Side-chain edits in a minibinder against a TfoX C-terminal domain-containing protein

The starting design was an 87-residue minibinder that laid four strands and a loop against the helices of its target, a bacterial TfoX C-terminal domain-containing protein. All structures and outcomes here are a model's predictions, plausible but untested by experiment.

Target sequence: MKLTEMRNIGKEMANKLHSIGITTPEELQLAGSKEAFLRLRLTHENVCLVHLYALHGAIENLDYNQLPEKTKQELKSFSDQLK

Starting binder sequence: GPPPLTVLPVIAYENGEIKHKISLVANPEEVWVFVFVDGELEHFIKLELKDAKRVERILREARRKGATLSDLLEAAEEILEIKREEQ

The predicted pose of the binder on its target:
């Protein structure tokens, strides 16, 4: 299965994930959404909260704009801790 | 393209699931260590580039020893001590 076959993962996101050592859905699941997001922020500009939602949804097979509100609040809290 | 990342994860599984993890993520400019315990980020440690190889050695040793939760916690303590030395 290719990264682009996951929910929320288009060609642009897949290319970014390749650049940080994530080339398969299994590798994304192993890294987890929070670590993958941090790797992206380390290596790319303009990585923001919506990318974290997309990664989380891809792993959980949920549309990024329909994540449970509690989940979005938790992910936002994580993102806000990064300075 | 962006410079290559060095990524070194050490993973402790419980019941076949990833439960605890320490990852070294480094490029030529920055060194980050992520410590996840019980699925939550316990530590996020930024280190100076000069200490990347020390962290790598600590993590490789933890993996060699069996990558148990105890091994990961010991490694995290060693890495936190490196951070304290930098300050």
């Amino acid at each position: 299965m290719k990264l682009t076959e996951m929910r929320n993962i288009g060609k642009e996101m897949a290319n970014k994930l390749h650049s940080i050592g994530i080339t398969t859905p299994e590798e994304l699941q192993l890294a987890g959404s929070k670590e993958a997001f941090l790797r992206l922020r380390l290596t790319h500009e303009n990585v923001c909260l919506v990318h974290l939602y997309a990664l989380h949804g891809a792993i959980e097979n949920l549309d990024y704009n329909q994540l449970p509100e509690k989940t979005k609040q938790e992910l936002k809290s994580f993102s806000d801790q990064l300075k | 393209g962006p410079p290559p990342l060095t990524v070194l994860p050490v993973i402790a599984y419980e019941n076949g699931e990833i439960k605890h993890k320490i990852s070294l993520v480094a490029n030529p400019e920055e060194v980050w260590v992520f410590v996840f315990v019980d699925g939550e980020l316990e530590h996020f440690i930024k280190l100076e580039l000069k200490d990347a190889k020390r962290v790598e050695r600590i993590l490789r040793e933890a993996r060699r020893k069996g990558a148990t939760l105890s091994d990961l916690l010991e490694a995290a303590e060693e890495i936190l001590e490196i951070k304290r030395e930098e300050q």

In the binder's loop, Leu5 nestled among target Ile20, Arg39, Leu42 and Thr43. On the second strand, Lys21 and Ser23 made polar bonds to target Glu35. On the third, Trp32 and Phe34 covered target Leu38, and on the fourth, Leu41 and Phe44 met target Phe78 and Leu82, respectively. This design was the first lead, and each candidate was made by editing the binder that led at the time.

The first candidate combined Leu5 to Tyr, Asn27 to Phe and Trp32 to Met. It was predicted to be a worse binder than the current lead. Tyr5 hydrogen-bonded to the backbone of target Ile20 and Gly21 but gave up leucine's other partners. Phe27 reached target Thr43, while Met32 lost target Leu38. The new contacts apparently did not repay the lost packing.

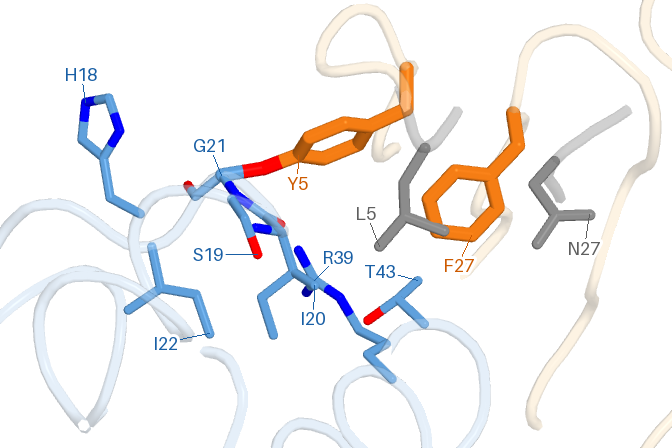
Leu5 to Tyr and Asn27 to Phe near target Ile20, Gly21 and Thr43, with old side chains gray, new ones orange and target residues blue. Each close-up shows one of several predicted models, with close polar atoms joined by dashes; only those that persist from model to model count as bonds in the text.

After Ile11 to Trp and Phe44 to Tyr, modelled binding improved greatly. Trp11, on the first strand, touched target Leu30 as isoleucine had, while Tyr44 lay against target Phe78 and Gln81 instead of Leu82. The binder shifted, bringing Pro3 onto target Thr43 and Val25 onto target Glu35 and Leu38. This reseating may explain the gain, and both edits were carried forward.

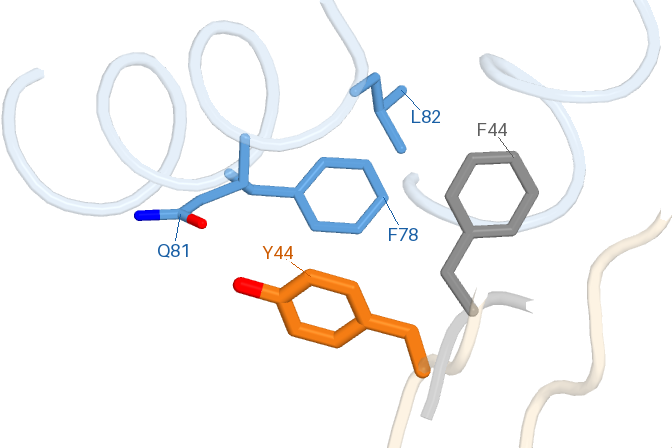
Phe44 to Tyr beside target Phe78, Gln81 and Leu82.

The predicted outcome of two loop edits, Pro3 to Glu and Leu5 to Tyr, was a loss. Glu3 let go of target Thr43, and Tyr5 gained a hydrogen bond to the backbone of target Ile20 but lost target Leu42. A long, flat ring may fit this site less well than branched leucine.

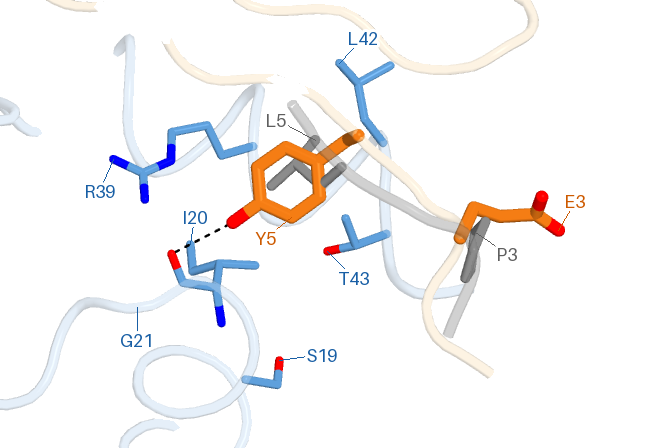
Leu5 to Tyr and Pro3 to Glu near target Ile20, Arg39, Leu42 and Thr43.

Pairing Phe36 to Leu with Tyr44 to Phe severely compromised predicted affinity. Phe36, on the third strand, had only grazed target Ala31 and Glu35, and leucine made no lasting contact. Phe44 added packing against target Leu38 and Leu82, but binder Lys21 lost its hydrogen bond to target Leu30, and binder Glu30 its salt bridge to target Arg41. Those polar losses may have outweighed the wider packing.

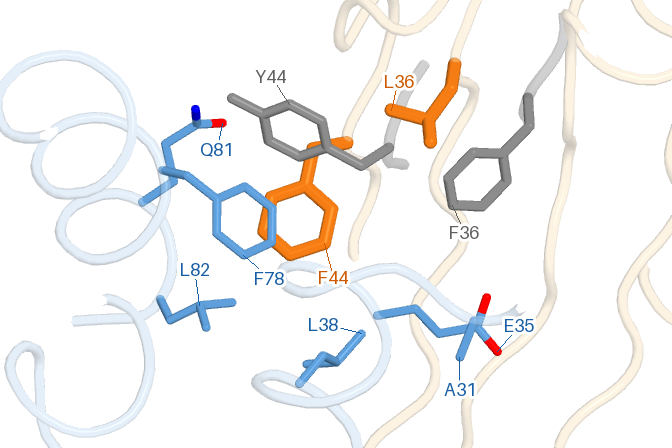
Tyr44 to Phe and Phe36 to Leu with target Ala31, Glu35, Leu38 and Phe78.

With Val25 to Glu and Tyr44 to Arg, computed binding was far weaker than that of the current lead. The model could not place this candidate reliably, so its contacts were unknown. Val25, on the second strand, had rested on target Glu35 and Leu38, where a carboxylate would probably face both repulsion and costly burial.

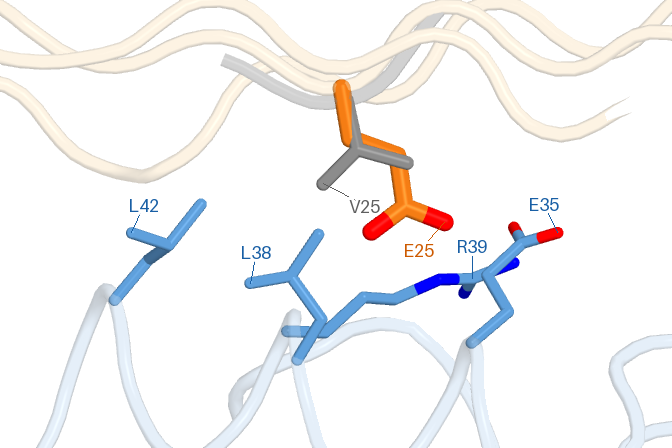
Val25 to Glu, overlaid on the current lead's pose, near target Glu35, Leu38, Arg39 and Leu42.

The modelled interface after Glu30 to Tyr and Tyr44 to Glu was much less stable. Tyr30, on the third strand, stayed against target Leu42 but could not replace the salt bridge to target Arg41. Glu44 left target Phe78 and Gln81, as might be expected of a charged group that prefers water to a largely nonpolar patch.

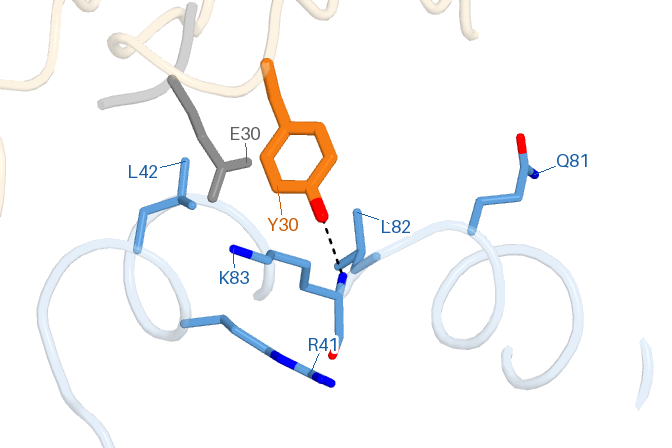
Glu30 to Tyr with target Arg41, Leu42 and Leu82.

The candidate carrying Leu5 to Gly, Glu30 to Arg and Tyr44 to Lys was predicted to be a far worse binder than the current lead. All three positions disengaged, and the binder moved. Glycine had no side chain to fill leucine's site, and Arg30 put a positive charge where glutamate had paired with target Arg41. Any of the edits could have contributed.

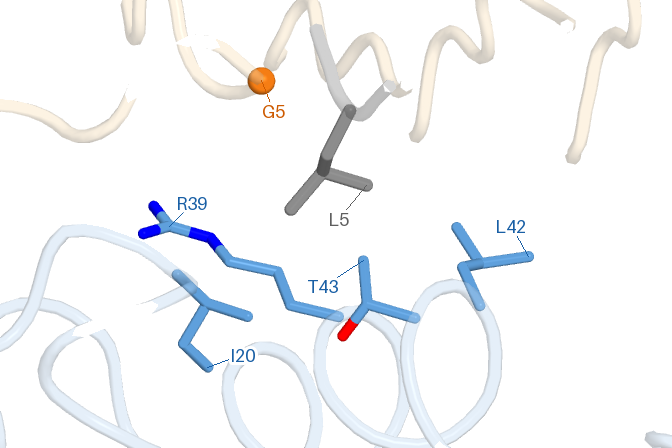
Leu5 to Gly among target Ile20, Arg39, Leu42 and Thr43.

Following Gly1 to His, Trp11 to Ile and Tyr44 to Leu, predicted binding improved. Neither His1 in the loop nor the restored Ile11 held a steady contact, while Leu44 kept tyrosine's partners, target Phe78 and Gln81. The contacts did not explain the gain, but they suggested that this patch needed neither a ring nor a hydroxyl. This candidate became the current lead.

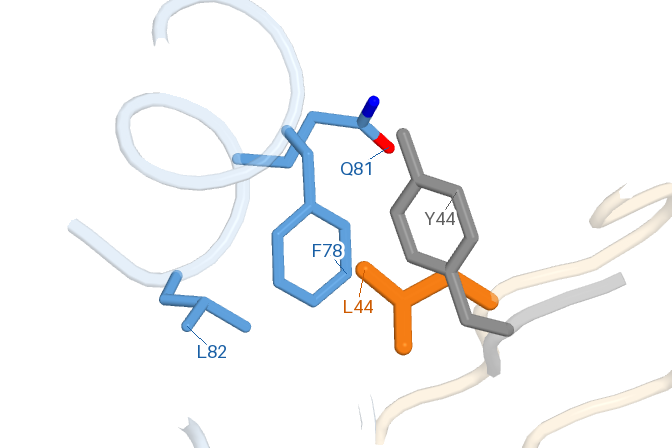
Tyr44 to Leu beside target Phe78, Gln81 and Leu82.

The computed result of Leu5 to Pro and Leu44 to Pro was a large loss. Pro5 retained only target Arg39, whereas Pro44 still touched target Phe78 and Gln81 and added Leu82. Proline restricts the backbone and lacks an amide hydrogen, so strain in the fourth strand may have compounded the thinner loop packing.

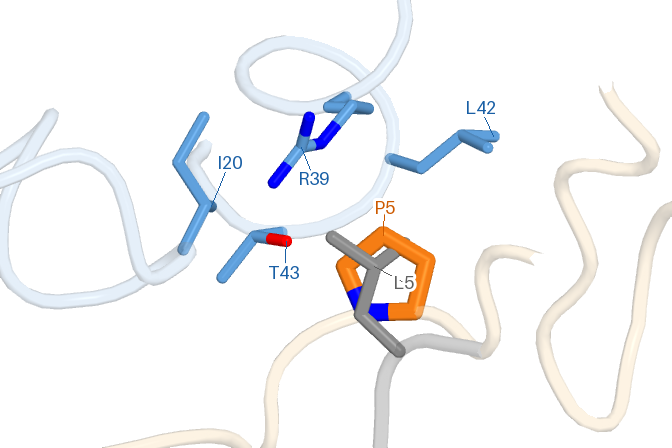
Leu5 to Pro among target Ile20, Arg39, Leu42 and Thr43.

Together, Leu5 to Tyr, Lys21 to Phe and Phe34 to Tyr sharply reduced expected affinity. No trustworthy arrangement of the complex emerged. Lys21 had formed a salt bridge with target Glu35 and hydrogen bonds to the backbone of target Leu30 and Ala31, none of which a phenyl ring can supply. Tyr34 may also have crowded the site around target Leu38 and Phe78.

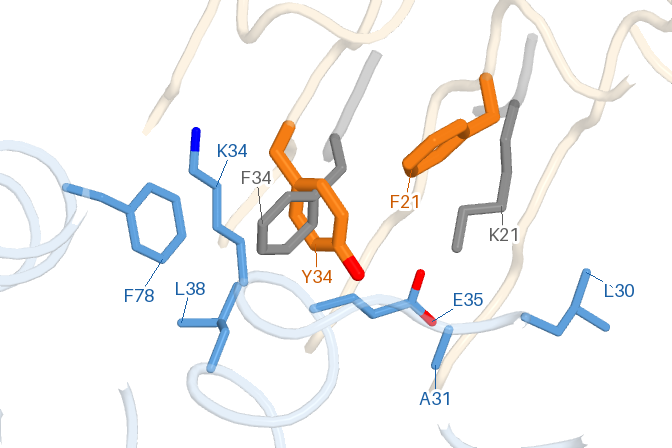
Phe34 to Tyr and Lys21 to Phe with target Leu30, Ala31, Glu35, Leu38 and Phe78.

For Leu41 to Asn with Leu44 to Val, predicted binding was on par with that of the current lead. Asn41 lost target Phe78, but Val44 covered target Phe78, Gln81 and Leu82 and made a backbone hydrogen bond with that glutamine. Gains and losses may have balanced, and neither edit was kept.

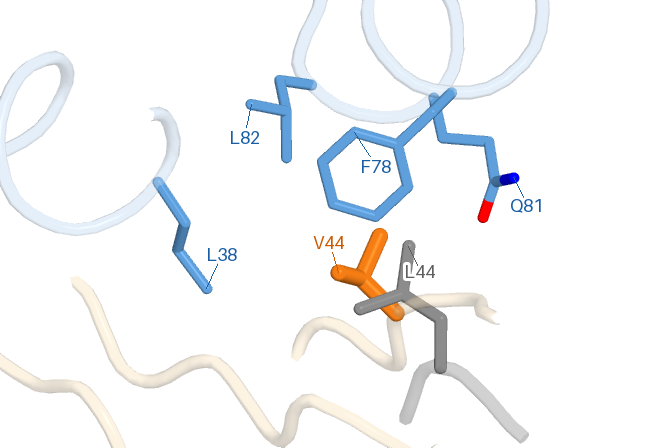
Leu44 to Val near target Leu38, Phe78, Gln81 and Leu82.

After Tyr13 to Arg, His20 to Met and Phe34 to Leu, the interface was predicted to be more stable. Arg13, on the first strand, just brushed target Leu30, and Met20, on the second, stayed clear of the target. Leu34 released target Lys34 but kept Glu35, Leu38 and Phe78, while binder Trp32 gained target Leu42 and binder Leu44 gained target Leu82. The smaller side chain perhaps let its neighbours settle closer, though no edit was tested alone. All three entered the current lead.

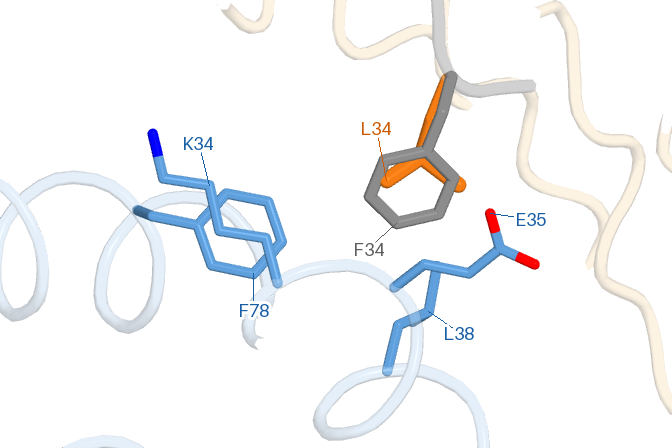
Phe34 to Leu among target Lys34, Glu35, Leu38 and Phe78.

The candidate with Pro3 to Arg, Trp32 to Tyr and Arg57 to Lys was, by prediction, about as good a binder as the current lead, which stayed in place. Tyr32 covered target Leu38, Leu42 and Leu82 as tryptophan had, suggesting that one ring sufficed. Arg3 added backbone hydrogen bonds with target Thr43, and position 57, in the binder's first helix, remained out of contact.

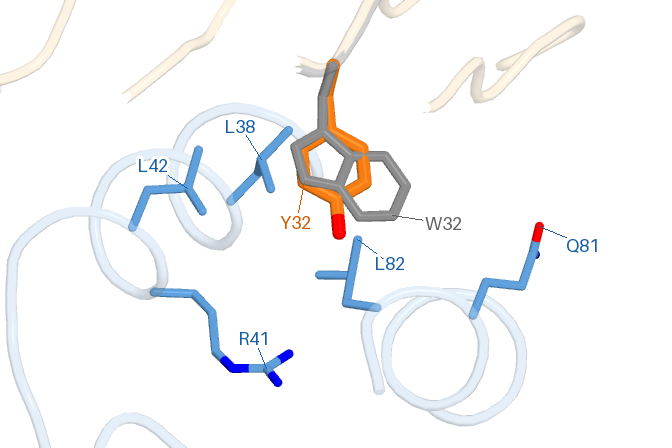
Trp32 to Tyr beside target Leu38, Leu42 and Leu82.

Modelled binding after Pro2 to Lys, Pro3 to Arg and Glu30 to Lys remained comparable, and the edits were set aside. Both loop residues only skimmed target Thr43. Lys30 leaned on target Leu42 as glutamate had. The current lead no longer showed a salt bridge at this position, which may be why reversing the charge was tolerated.

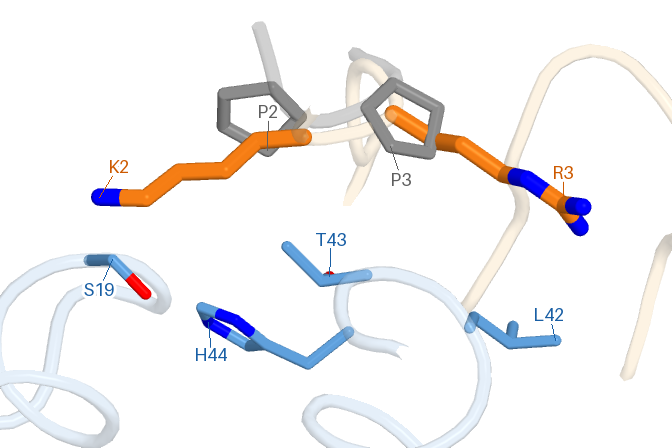
Pro3 to Arg and Pro2 to Lys near target Leu42, Thr43 and His44.

The predicted outcome of Pro3 to Lys, Ala52 to Lys and Glu74 to Lys was essentially no change, so the current lead stood. Lys3 bonded to target Thr43 backbone to backbone, an interaction that made no use of its charge. The other two edits lay in the binder's helices, with no lasting target contact before or after.

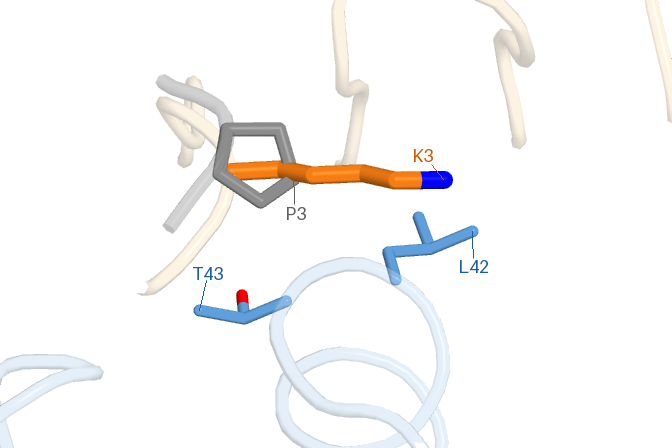
Pro3 to Lys beside target Leu42 and Thr43.

Combining Leu5 to Phe, Ser23 to Thr and Leu44 to Arg greatly compromised computed affinity. The binder shifted, with Phe5 holding only target Ile20 and Arg44 leaving target Phe78, Gln81 and Leu82 for Leu38. Thr23 preserved the hydrogen bond to target Glu35, so the two lost leucines seemed the likelier cause.

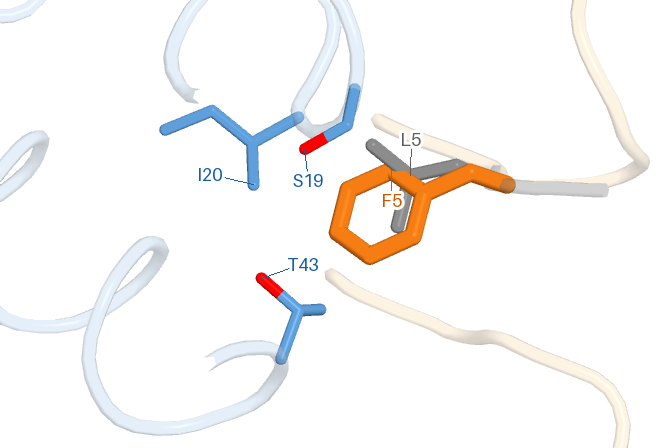
Leu5 to Phe near target Ser19, Ile20 and Thr43, with the earlier binder overlaid on the new pose.

With Pro3 to Thr and Asn27 to Ile, expected binding was level with that of the current lead, and neither edit was adopted. Thr3 kept proline's contact with target Thr43. Ile27, on the second strand, still touched target Leu42 but could not hydrogen-bond to its backbone, suggesting that this bond was dispensable.

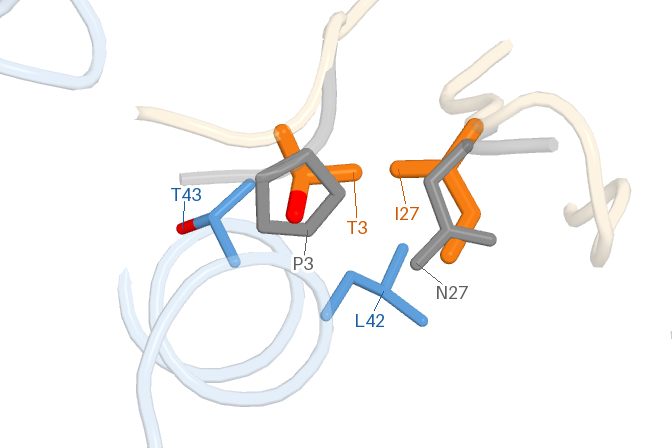
Asn27 to Ile and Pro3 to Thr beside target Leu42 and Thr43.

The modelled interface after Pro3 to Lys, Lys21 to Arg and Trp32 to Phe was about as stable as before, leaving the current lead unchanged. Arg21 preserved the bonds to target Glu35 and Leu30, although it lost the one to target Ala31 and sat near the like charge of target Arg39. Phe32 kept tryptophan's partners, and Lys3 again bonded to the backbone of target Thr43. Conserving charge at 21 and a ring at 32 seemed to be enough.

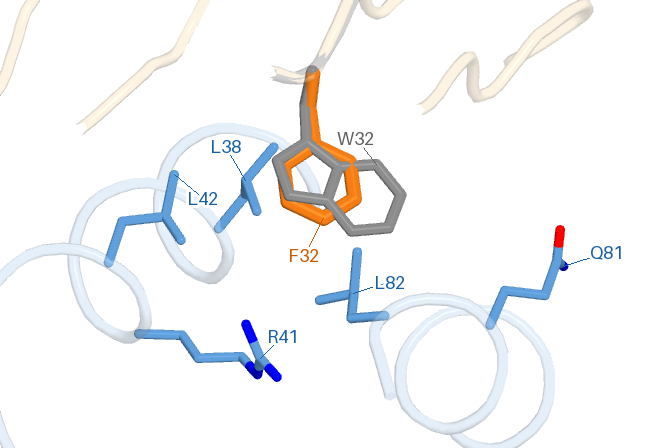
Trp32 to Phe beside target Leu38, Leu42 and Leu82.

The candidate bearing Leu5 to Phe, Asn27 to Glu and Phe36 to Ser was predicted to be a much worse binder than the current lead. Phe5 lost target Ile20, Glu27 lost the hydrogen bond to target Leu42, and Ser36 gave up a faint contact with target Glu35. Binder Val25, Trp32 and Leu34 also shed packing, suggesting a disturbance that spread across the sheet.

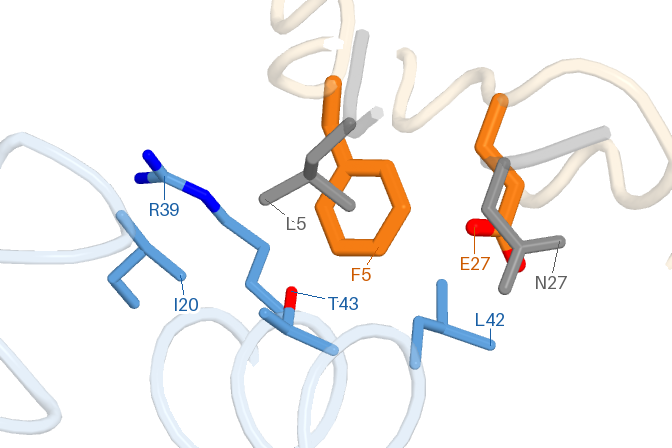
Leu5 to Phe and Asn27 to Glu near target Ile20, Arg39, Leu42 and Thr43.

The best design overall was the candidate that introduced Arg13, Met20 and Leu34 while inheriting His1 and Leu44. It was predicted to bind far better than the starting design, with a confidently modelled interface.

Its sequence: HPPPLTVLPVIARENGEIKMKISLVANPEEVWVLVFVDGELEHLIKLELKDAKRVERILREARRKGATLSDLLEAAEEILEIKREEQ

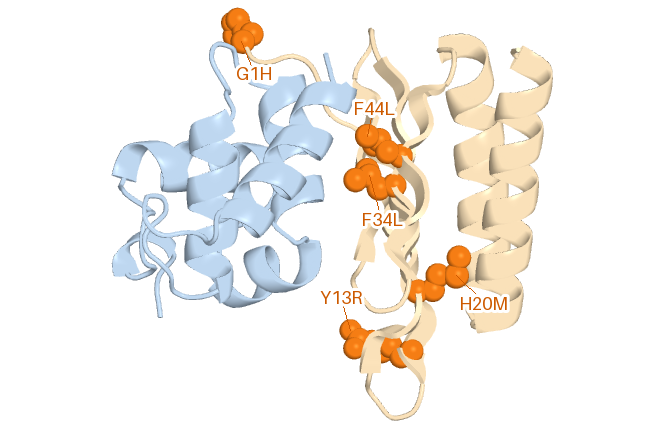
The whole final complex, with the target pale blue, the binder pale orange and side chains that differ from the start as orange spheres.

Against this target, the predictions favored a nonpolar binder face with a polar anchor beside it. That face comprised Leu5 against target Ile20, Arg39 and Leu42; Val25 against target Glu35, Leu38 and Arg39; an aromatic residue at 32 over target Leu38, Leu42 and Leu82; and leucines at 34 and 44 around target Phe78, with valine tolerated at 44. The anchor was a positive side chain at 21 and a hydroxyl at 23, both engaging target Glu35. Binder positions 2 and 3 and the helix sites tested accepted positive charge without predicted benefit.

The predictions disfavored every candidate that replaced binder Leu5 or the lightly engaged Phe36, placed a charge or proline at 44, put glutamate at 25, or removed the positive charge at 21. Because these edits always came with others, the recurring patterns at 5 and 44 offered the firmest guidance on what to avoid.